The target is a YCII-related domain-containing protein from Actinomycetes, possibly a single domain of it. Its binding site combines helices, strands and loops, and the binder is a nanobody.

Target sequence: MRCTLLLYYPEPAPGELTEEQLAEGMRAFDAYATSLEEAGVLRGLEVLHDTHATTSVSGSPGDLRIQEGPFADGEERLGGIVTVEVADLDEAVAWAGRAPAVEWGRIEIRPVATRFVDSQWLGDAPGG

Starting nanobody: EVQLVESGGGLVQPGGSLRLSCTASGMVSSNDIMGWYRQAPGNQRELAATILNESVTNYADSVKGRFTISRDKNTVYLQMNSLKPEDTAVYYCHLSVPLFAGMSLHYWGQGTQVTVSS

The two are predicted to dock like this:
């Protein structure tokens, strides 16, 4: 079972976090990423830029609407994507609960329906 | 260790233009965000403009259409046109180095004064 964990958390203002808080967060997130990798469940992990680097695009071909910033404006922003291959939802929940991000915000677990790989659409099948 | 050196501030009449520049010494990635914040007397420091790489820009509403940010590797520029008295502030060069989870290392220049006198 392949899942994408969508990590939502607040974006601290410049200088809001102390050097100690930054170092602690770095150690915690590094330990989490390492534990996913050592367990063999990690398939991808990406940390995204803050929302002031976001561009939103809508409309139709030939008539696009392009906006600086996120489309939705909430306190908790999508800041990271973790893709895992696990046995079931209980295992996905266990891994989400171990993420440092669950203490700062929330995690949405989205089972992967299909992937486009090597010019083909693939289902998410065990042993795949 | 990163140091940011600003230049280009000064005194200008309303409707005038100024061009700020800031060069970062040390290792700066194209994936780091550079930008400009400003602080008027009695106010908190506020974002004016940011740029990621050389193309992904963001502007405060108060400066949209009048200010243009650009970047060439380690150097960021702010072209300020149609200046108003309310643009009077100390302008700080800013470098944001992303870490994780919306956290970043932040580096600041010493600031350059921009004064728009009526």
């Amino acid at each position: 079972m392949r899942c994408t964990l969508l990590l939502y958390y607040p974006e601290p203002a410049p200088g809001e976090l102390t050097e100690e808080q930054l170092a602690e967060g770095m150690r915690a997130f590094d330990a989490y990423a390492t534990s996913l990798e050592e367990a063999g469940v990690l398939r991808g992990l990406e940390v995204l830029h803050d929302t002031h680097a976001t561009t939103s695009v809508s409309g139709s071909p030939g008539d696009l609407r392009i906006q600086e910033g996120p489309f939705a404006d909430g306190e908790e922003r999508l800041g990271g994507i973790v893709t895992v291959e696990v046995a079931d939802l209980d295992e996905a929940v266990a891994w989400a609960g171990r993420a440092p991000a669950v203490e700062w915000g929330r995690i949405e677990i989205r089972p992967v329906a299909t992937r486009f790989v090597d010019s083909q659409w693939l289902g998410d099948a065990p042993g795949g | 260790e990163v140091q940011l050196v600003e230049s280009g501030g000064g005194l200008v009449q309303p409707g005038g233009s100024l061009r700020l520049s800031c060069t970062a010494s040390g290792m700066v990635s194209s994936n780091d965000i550079m930008g400009w914040y400003r602080q008027a007397p009695g106010n908190q420091r506020e974002l004016a403009a940011t740029i990621l790489n050389e193309s992904v820009t963001n502007y405060a509403d108060s400066v949209k259409g009048r200010f243009t940010i650009s970047r060439d590797k380690n150097t960021v520029y702010l072209q300020m046109n149609s200046l108003k008295p309310e643009d009077t502030a100390v302008y700080y060069c800013h470098l944001s180095v992303p870490l994780f989870a919306g956290m970043s290392l932040h580096y600041w220049g010493q600031g350059t004064q921009v004064t728009v006198s009526s």

Numbering is sequential along each chain. Every structure and outcome here is computed, and none has been confirmed by experiment. Each trial mutates the parent, the best design so far.

## Trial 1: A101P

What does A101P do in CDR3?

Prediction: It is neutral, and the parent stays. Alanine touches target Y9 and W104. Proline gives up W104 but adds target L7, F29, V47, G79 and G80, so a wider footprint need not mean a better design.

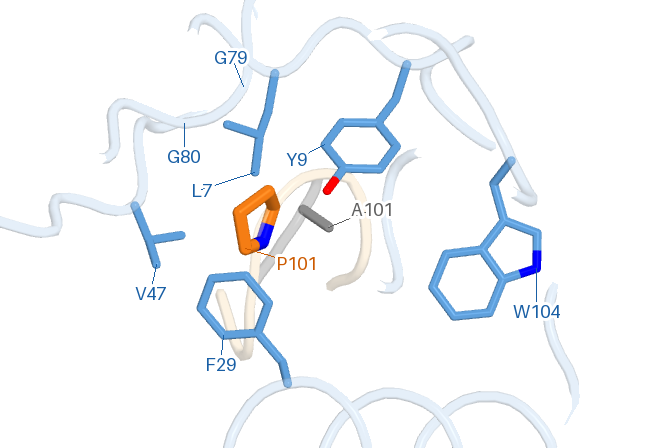
A101P near target Y9, F29 and V47, with the old side chain gray, the new one orange and target residues blue. Only one of the repeated predictions is pictured each time, with dashes for its possible hydrogen bonds; the text goes by what most predictions agree on, which may be fewer bonds.

## Trial 2: N58R

How does CDR2 take a longer, charged side chain, N58R?

Prediction: The mutation is beneficial and is kept. Asparagine only rests against target H52. Arginine also reaches target E68 and hydrogen-bonds to T55 and the backbone of H52, A53 and T54, probably thanks to its length and multiple donors. Binder T50 gains a hydrogen bond to target H52.

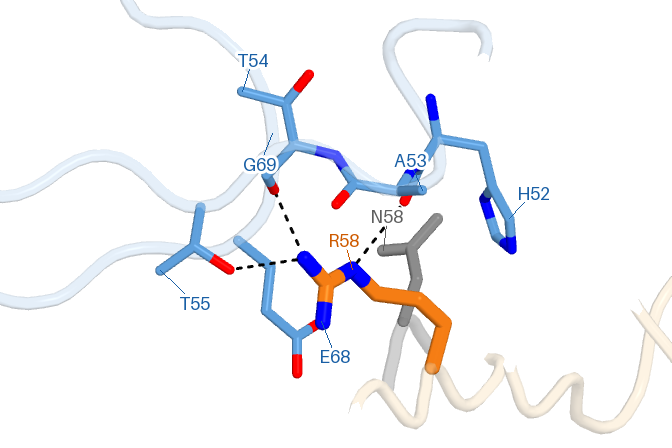
N58R beside target H52, T54, T55 and E68.

## Trial 3: P98L/A101P

What if P98L/A101P moves the proline along CDR3?

Prediction: The pair is expected to improve binding and becomes the parent. Position 98 shifts from target H49 to V47, a good hydrophobic match for leucine. P101 loses alanine's backbone hydrogen bond to target Y9 but contacts L7, Y9, F29 and V47, while binder N31 loses a hydrogen bond to target H49. A101P alone was neutral earlier, so leucine or the combination may be responsible.

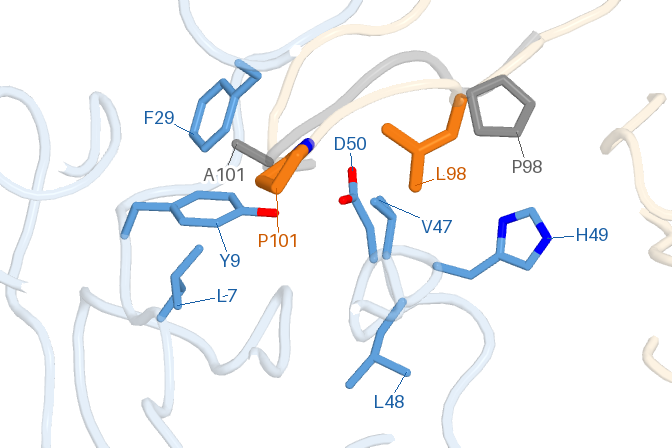
P98L/A101P among target Y9, F29, V47 and H49.

## Trial 4: R58T/S104Y

What follows from changing both loops with R58T/S104Y?

Prediction: A large loss follows, with no reliable placement of the binder. Threonine is probably too short for arginine's hydrogen bonds, and tyrosine adds bulk where S104 only grazes target L22. Either could be at fault.

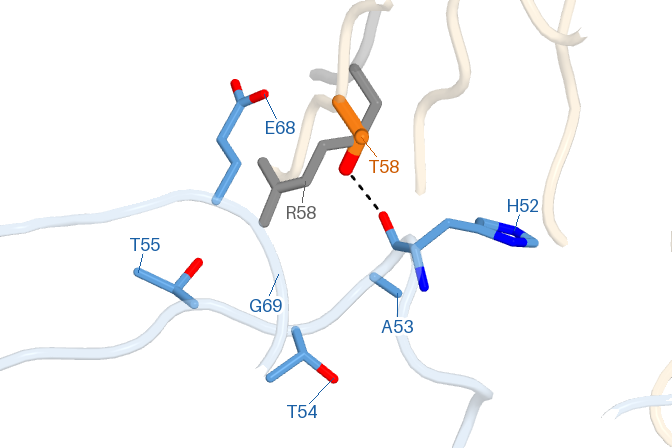
R58T near target H52, T55 and E68.

## Trial 5: I33E/L52T

How do two polar replacements, I33E/L52T, fare?

Prediction: They are strongly damaging, and the binding mode becomes uncertain. In the parent, I33 of CDR1 and L52 of CDR2 both lie against target H49, whose ring may prefer nonpolar neighbours there.

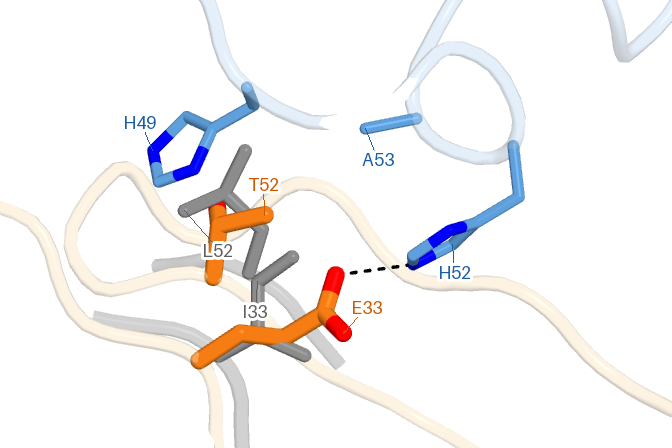
I33E/L52T beside target H49, H52 and A53.

## Trial 6: M103P

What does a second CDR3 proline, M103P, bring?

Prediction: It is expected to impair binding severely, and no dependable complex emerges. Methionine nestles among target L22, G25, M26 and W104. Proline probably cannot span these helical residues and may also distort the loop.

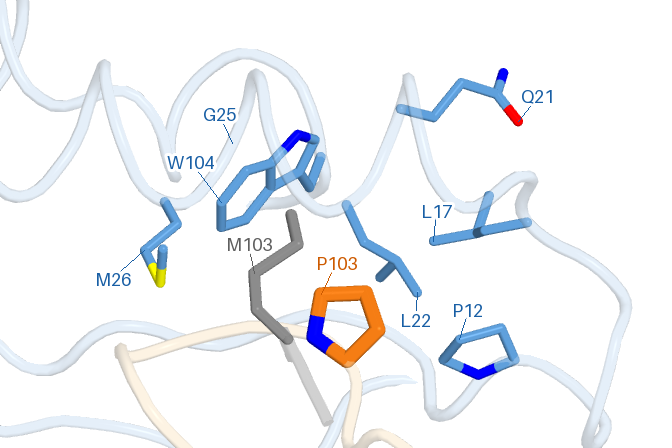
M103P facing target L22, G25, M26 and W104.

## Trial 7: L99I/G102K

Where does L99I/G102K take CDR3?

Prediction: The pair is advantageous, and both mutations carry forward. Position 99 skims target V47 before and after. K102 keeps glycine's backbone hydrogen bond to target Y9 and adds packing against Y9, P12 and W104, while binder P101 trades target L7 for W104. Lysine's long hydrocarbon stem plausibly suits these rings, though neither mutation is tested alone.

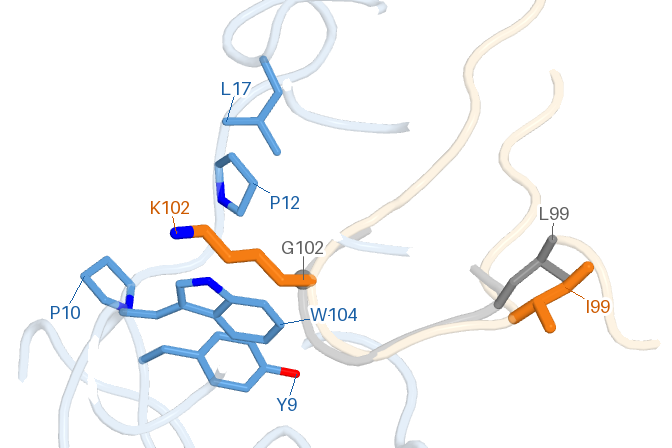
L99I/G102K with target Y9, P12 and W104.

## Trial 8: N31D

What happens when N31D turns a CDR1 amide into an acid?

Prediction: The change is highly deleterious, leaving the binder's position unresolved. N31 makes a backbone hydrogen bond with target H49, which aspartate could in principle keep, so that contact does not explain the result.

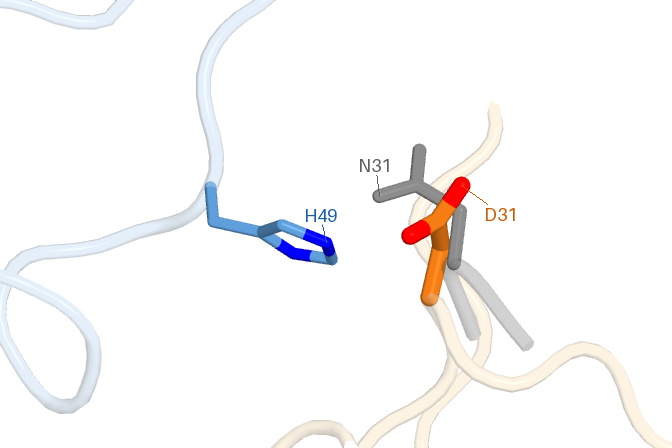
N31D next to target H49.

## Trial 9: L52A/L105N

What comes of replacing two leucines, L52A/L105N?

Prediction: The loss is large, and no trustworthy arrangement is found. Alanine probably gives up L52's packing against target H49. L105 only brushes target L22 and M26, but its replacement may contribute too.

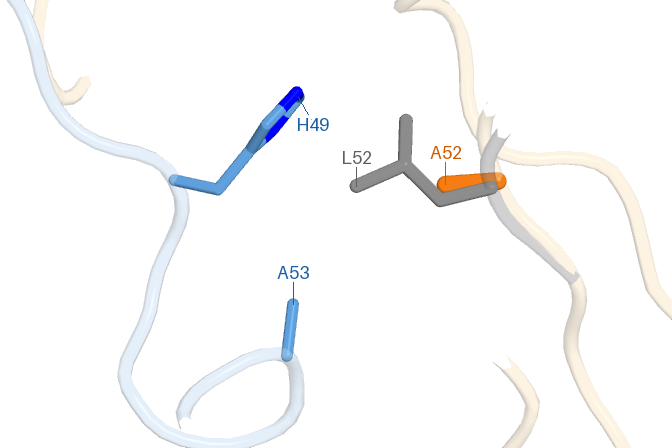
L52A near target H49 and A53, with the variant laid onto the parent's pose.

## Trial 10: R58K

How does one positive charge compare with another in R58K?

Prediction: Lysine is strongly damaging, and the complex cannot be modelled with confidence. Charge alone seems insufficient. A single amino group probably cannot reproduce arginine's hydrogen bonds to target H52, T54 and T55.

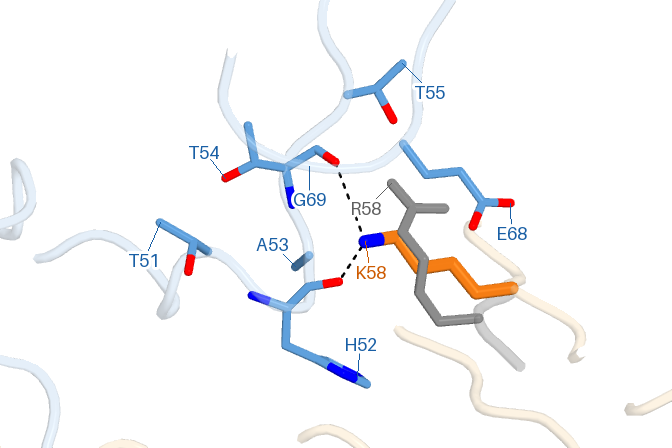
R58K beside target H52, T54, T55 and E68.

## Trial 11: R58N

What does the reversion R58N do in this parent?

Prediction: It brings a large loss. Asparagine hardly reaches target H52 and E68, and arginine's hydrogen bonds disappear. Binder T50 also loses its bond to target H52, and binder P101 its contact with target W104, suggesting that R58 helps seat the wider interface.

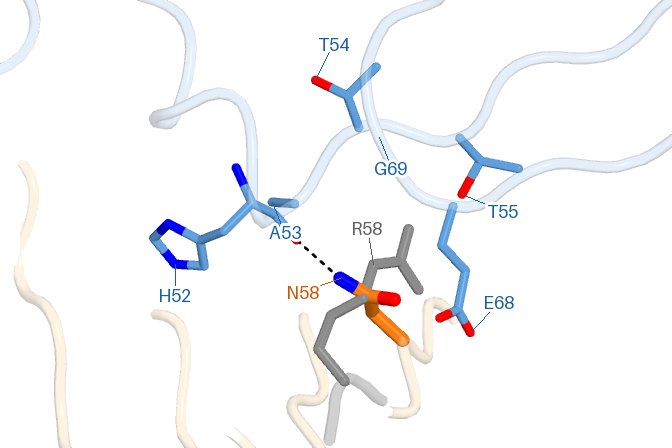
R58N near target H52, T55 and E68.

## Trial 12: T50H/M103F

How does the interface respond to two new rings, T50H/M103F?

Prediction: Together they are very deleterious, with no clear bound position. T50 hydrogen-bonds to target H52, and flexible M103 fits among target L17, L22, G25, M26 and W104. A rigid ring could crowd either spot.

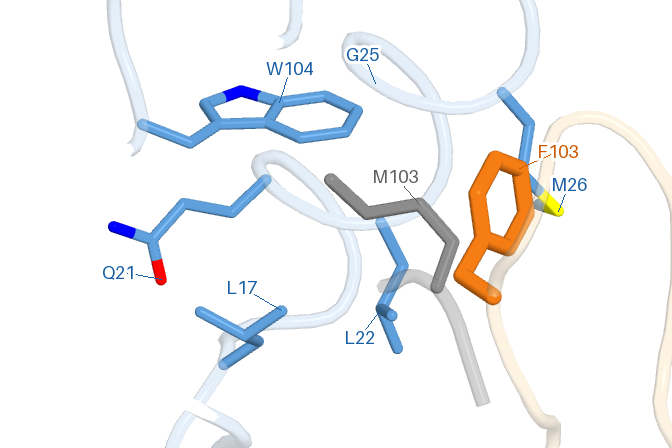
M103F among target L17, L22, M26 and W104, with the variant laid onto the parent's pose.

## Trial 13: L52I/F100T

What about a leucine isomer and a smaller CDR3 residue, L52I/F100T?

Prediction: The pair is tolerated without a clear gain, so the parent stays. Isoleucine still meets target H49, and threonine keeps phenylalanine's contacts with target M26 and F29, though not D30. Binder R58 and I99 pick up target A53 and M26 respectively, while binder M103 loses target L17.

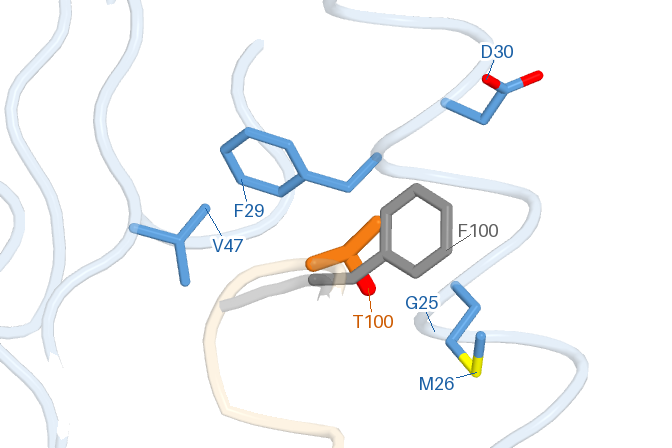
F100T facing target M26, F29 and D30.

## Trial 14: L52Y/V56G

What if L52Y/V56G redistributes bulk within CDR2?

Prediction: Modelled binding is greatly impaired, and the binder's placement is doubtful. Tyrosine may be too large for leucine's place against target H49. V56 scarcely contacts target A53, but glycine could loosen the loop.

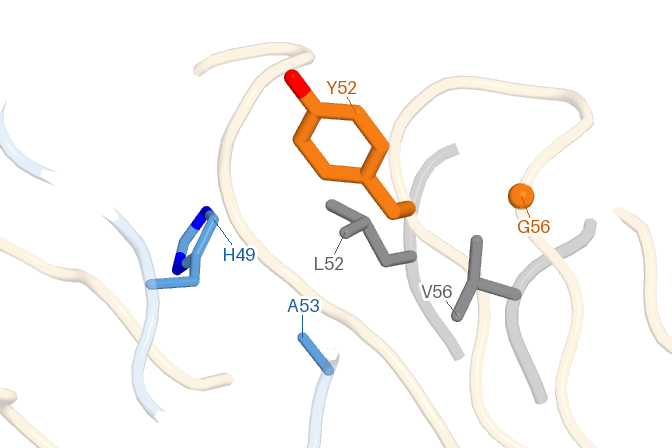
L52Y/V56G beside target H49 and A53.

## Trial 15: R58Q/I99W

How do an amide and a large aromatic, R58Q/I99W, work together?

Prediction: They are highly damaging. Glutamine keeps arginine's packing and its bonds to the backbone of target H52 and T54, but the bond to target T55 goes, as does binder T50's to target H52. Position 99 moves from grazing target V47 to resting on M26, and binder L105 and W108 gain target L22 and P14 respectively. The missing bonds may outweigh this packing, though tryptophan could carry its own cost.

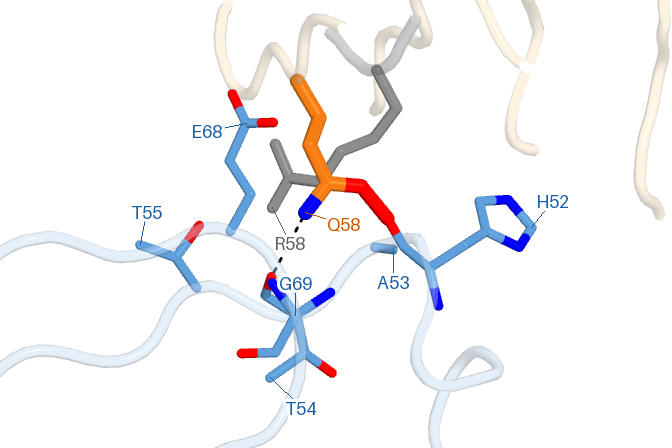
R58Q near target H52, T54, T55 and E68.

## What this target wants

The best design comes from trial 7 and carries N58R/P98L/L99I/A101P/G102K, a large predicted gain over the start, with a confidently modelled interface.

Final nanobody: EVQLVESGGGLVQPGGSLRLSCTASGMVSSNDIMGWYRQAPGNQRELAATILNESVTRYADSVKGRFTISRDKNTVYLQMNSLKPEDTAVYYCHLSVLIFPKMSLHYWGQGTQVTVSS

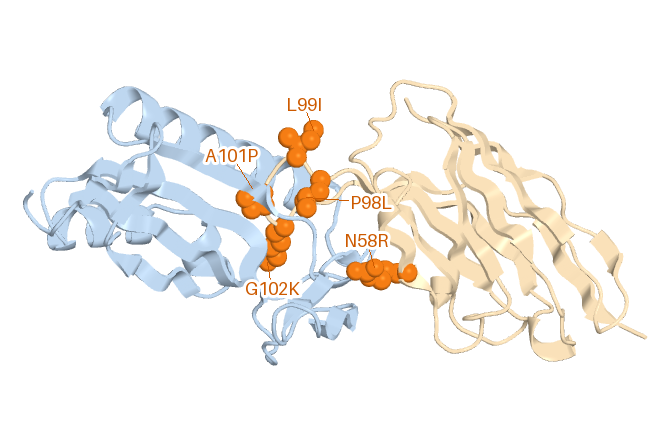
The final complex, with the target pale blue, the binder pale orange and side chains that differ from the start as orange spheres.

The predictions favor arginine at binder position 58, hydrogen-bonding to target H52, T54 and T55. Nearby, binder T50 bonds to target H52, and framework K64 forms a salt bridge with target E68. Around target H49, they favor uncharged binder N31 and medium-sized aliphatic side chains at 33 and 52.

In CDR3, they favor largely nonpolar packing: L98 on target V47, P101 and the stem of K102 against target Y9 and W104, and flexible M103 along the target's helices. Position 100 seems not to need a ring.

They argue against replacing binder R58, even with lysine, and against aspartate at 31 or proline at 103. Small, polar or aromatic residues at 52 and rings at 50 and 103 also look risky, although that evidence comes only from paired mutations.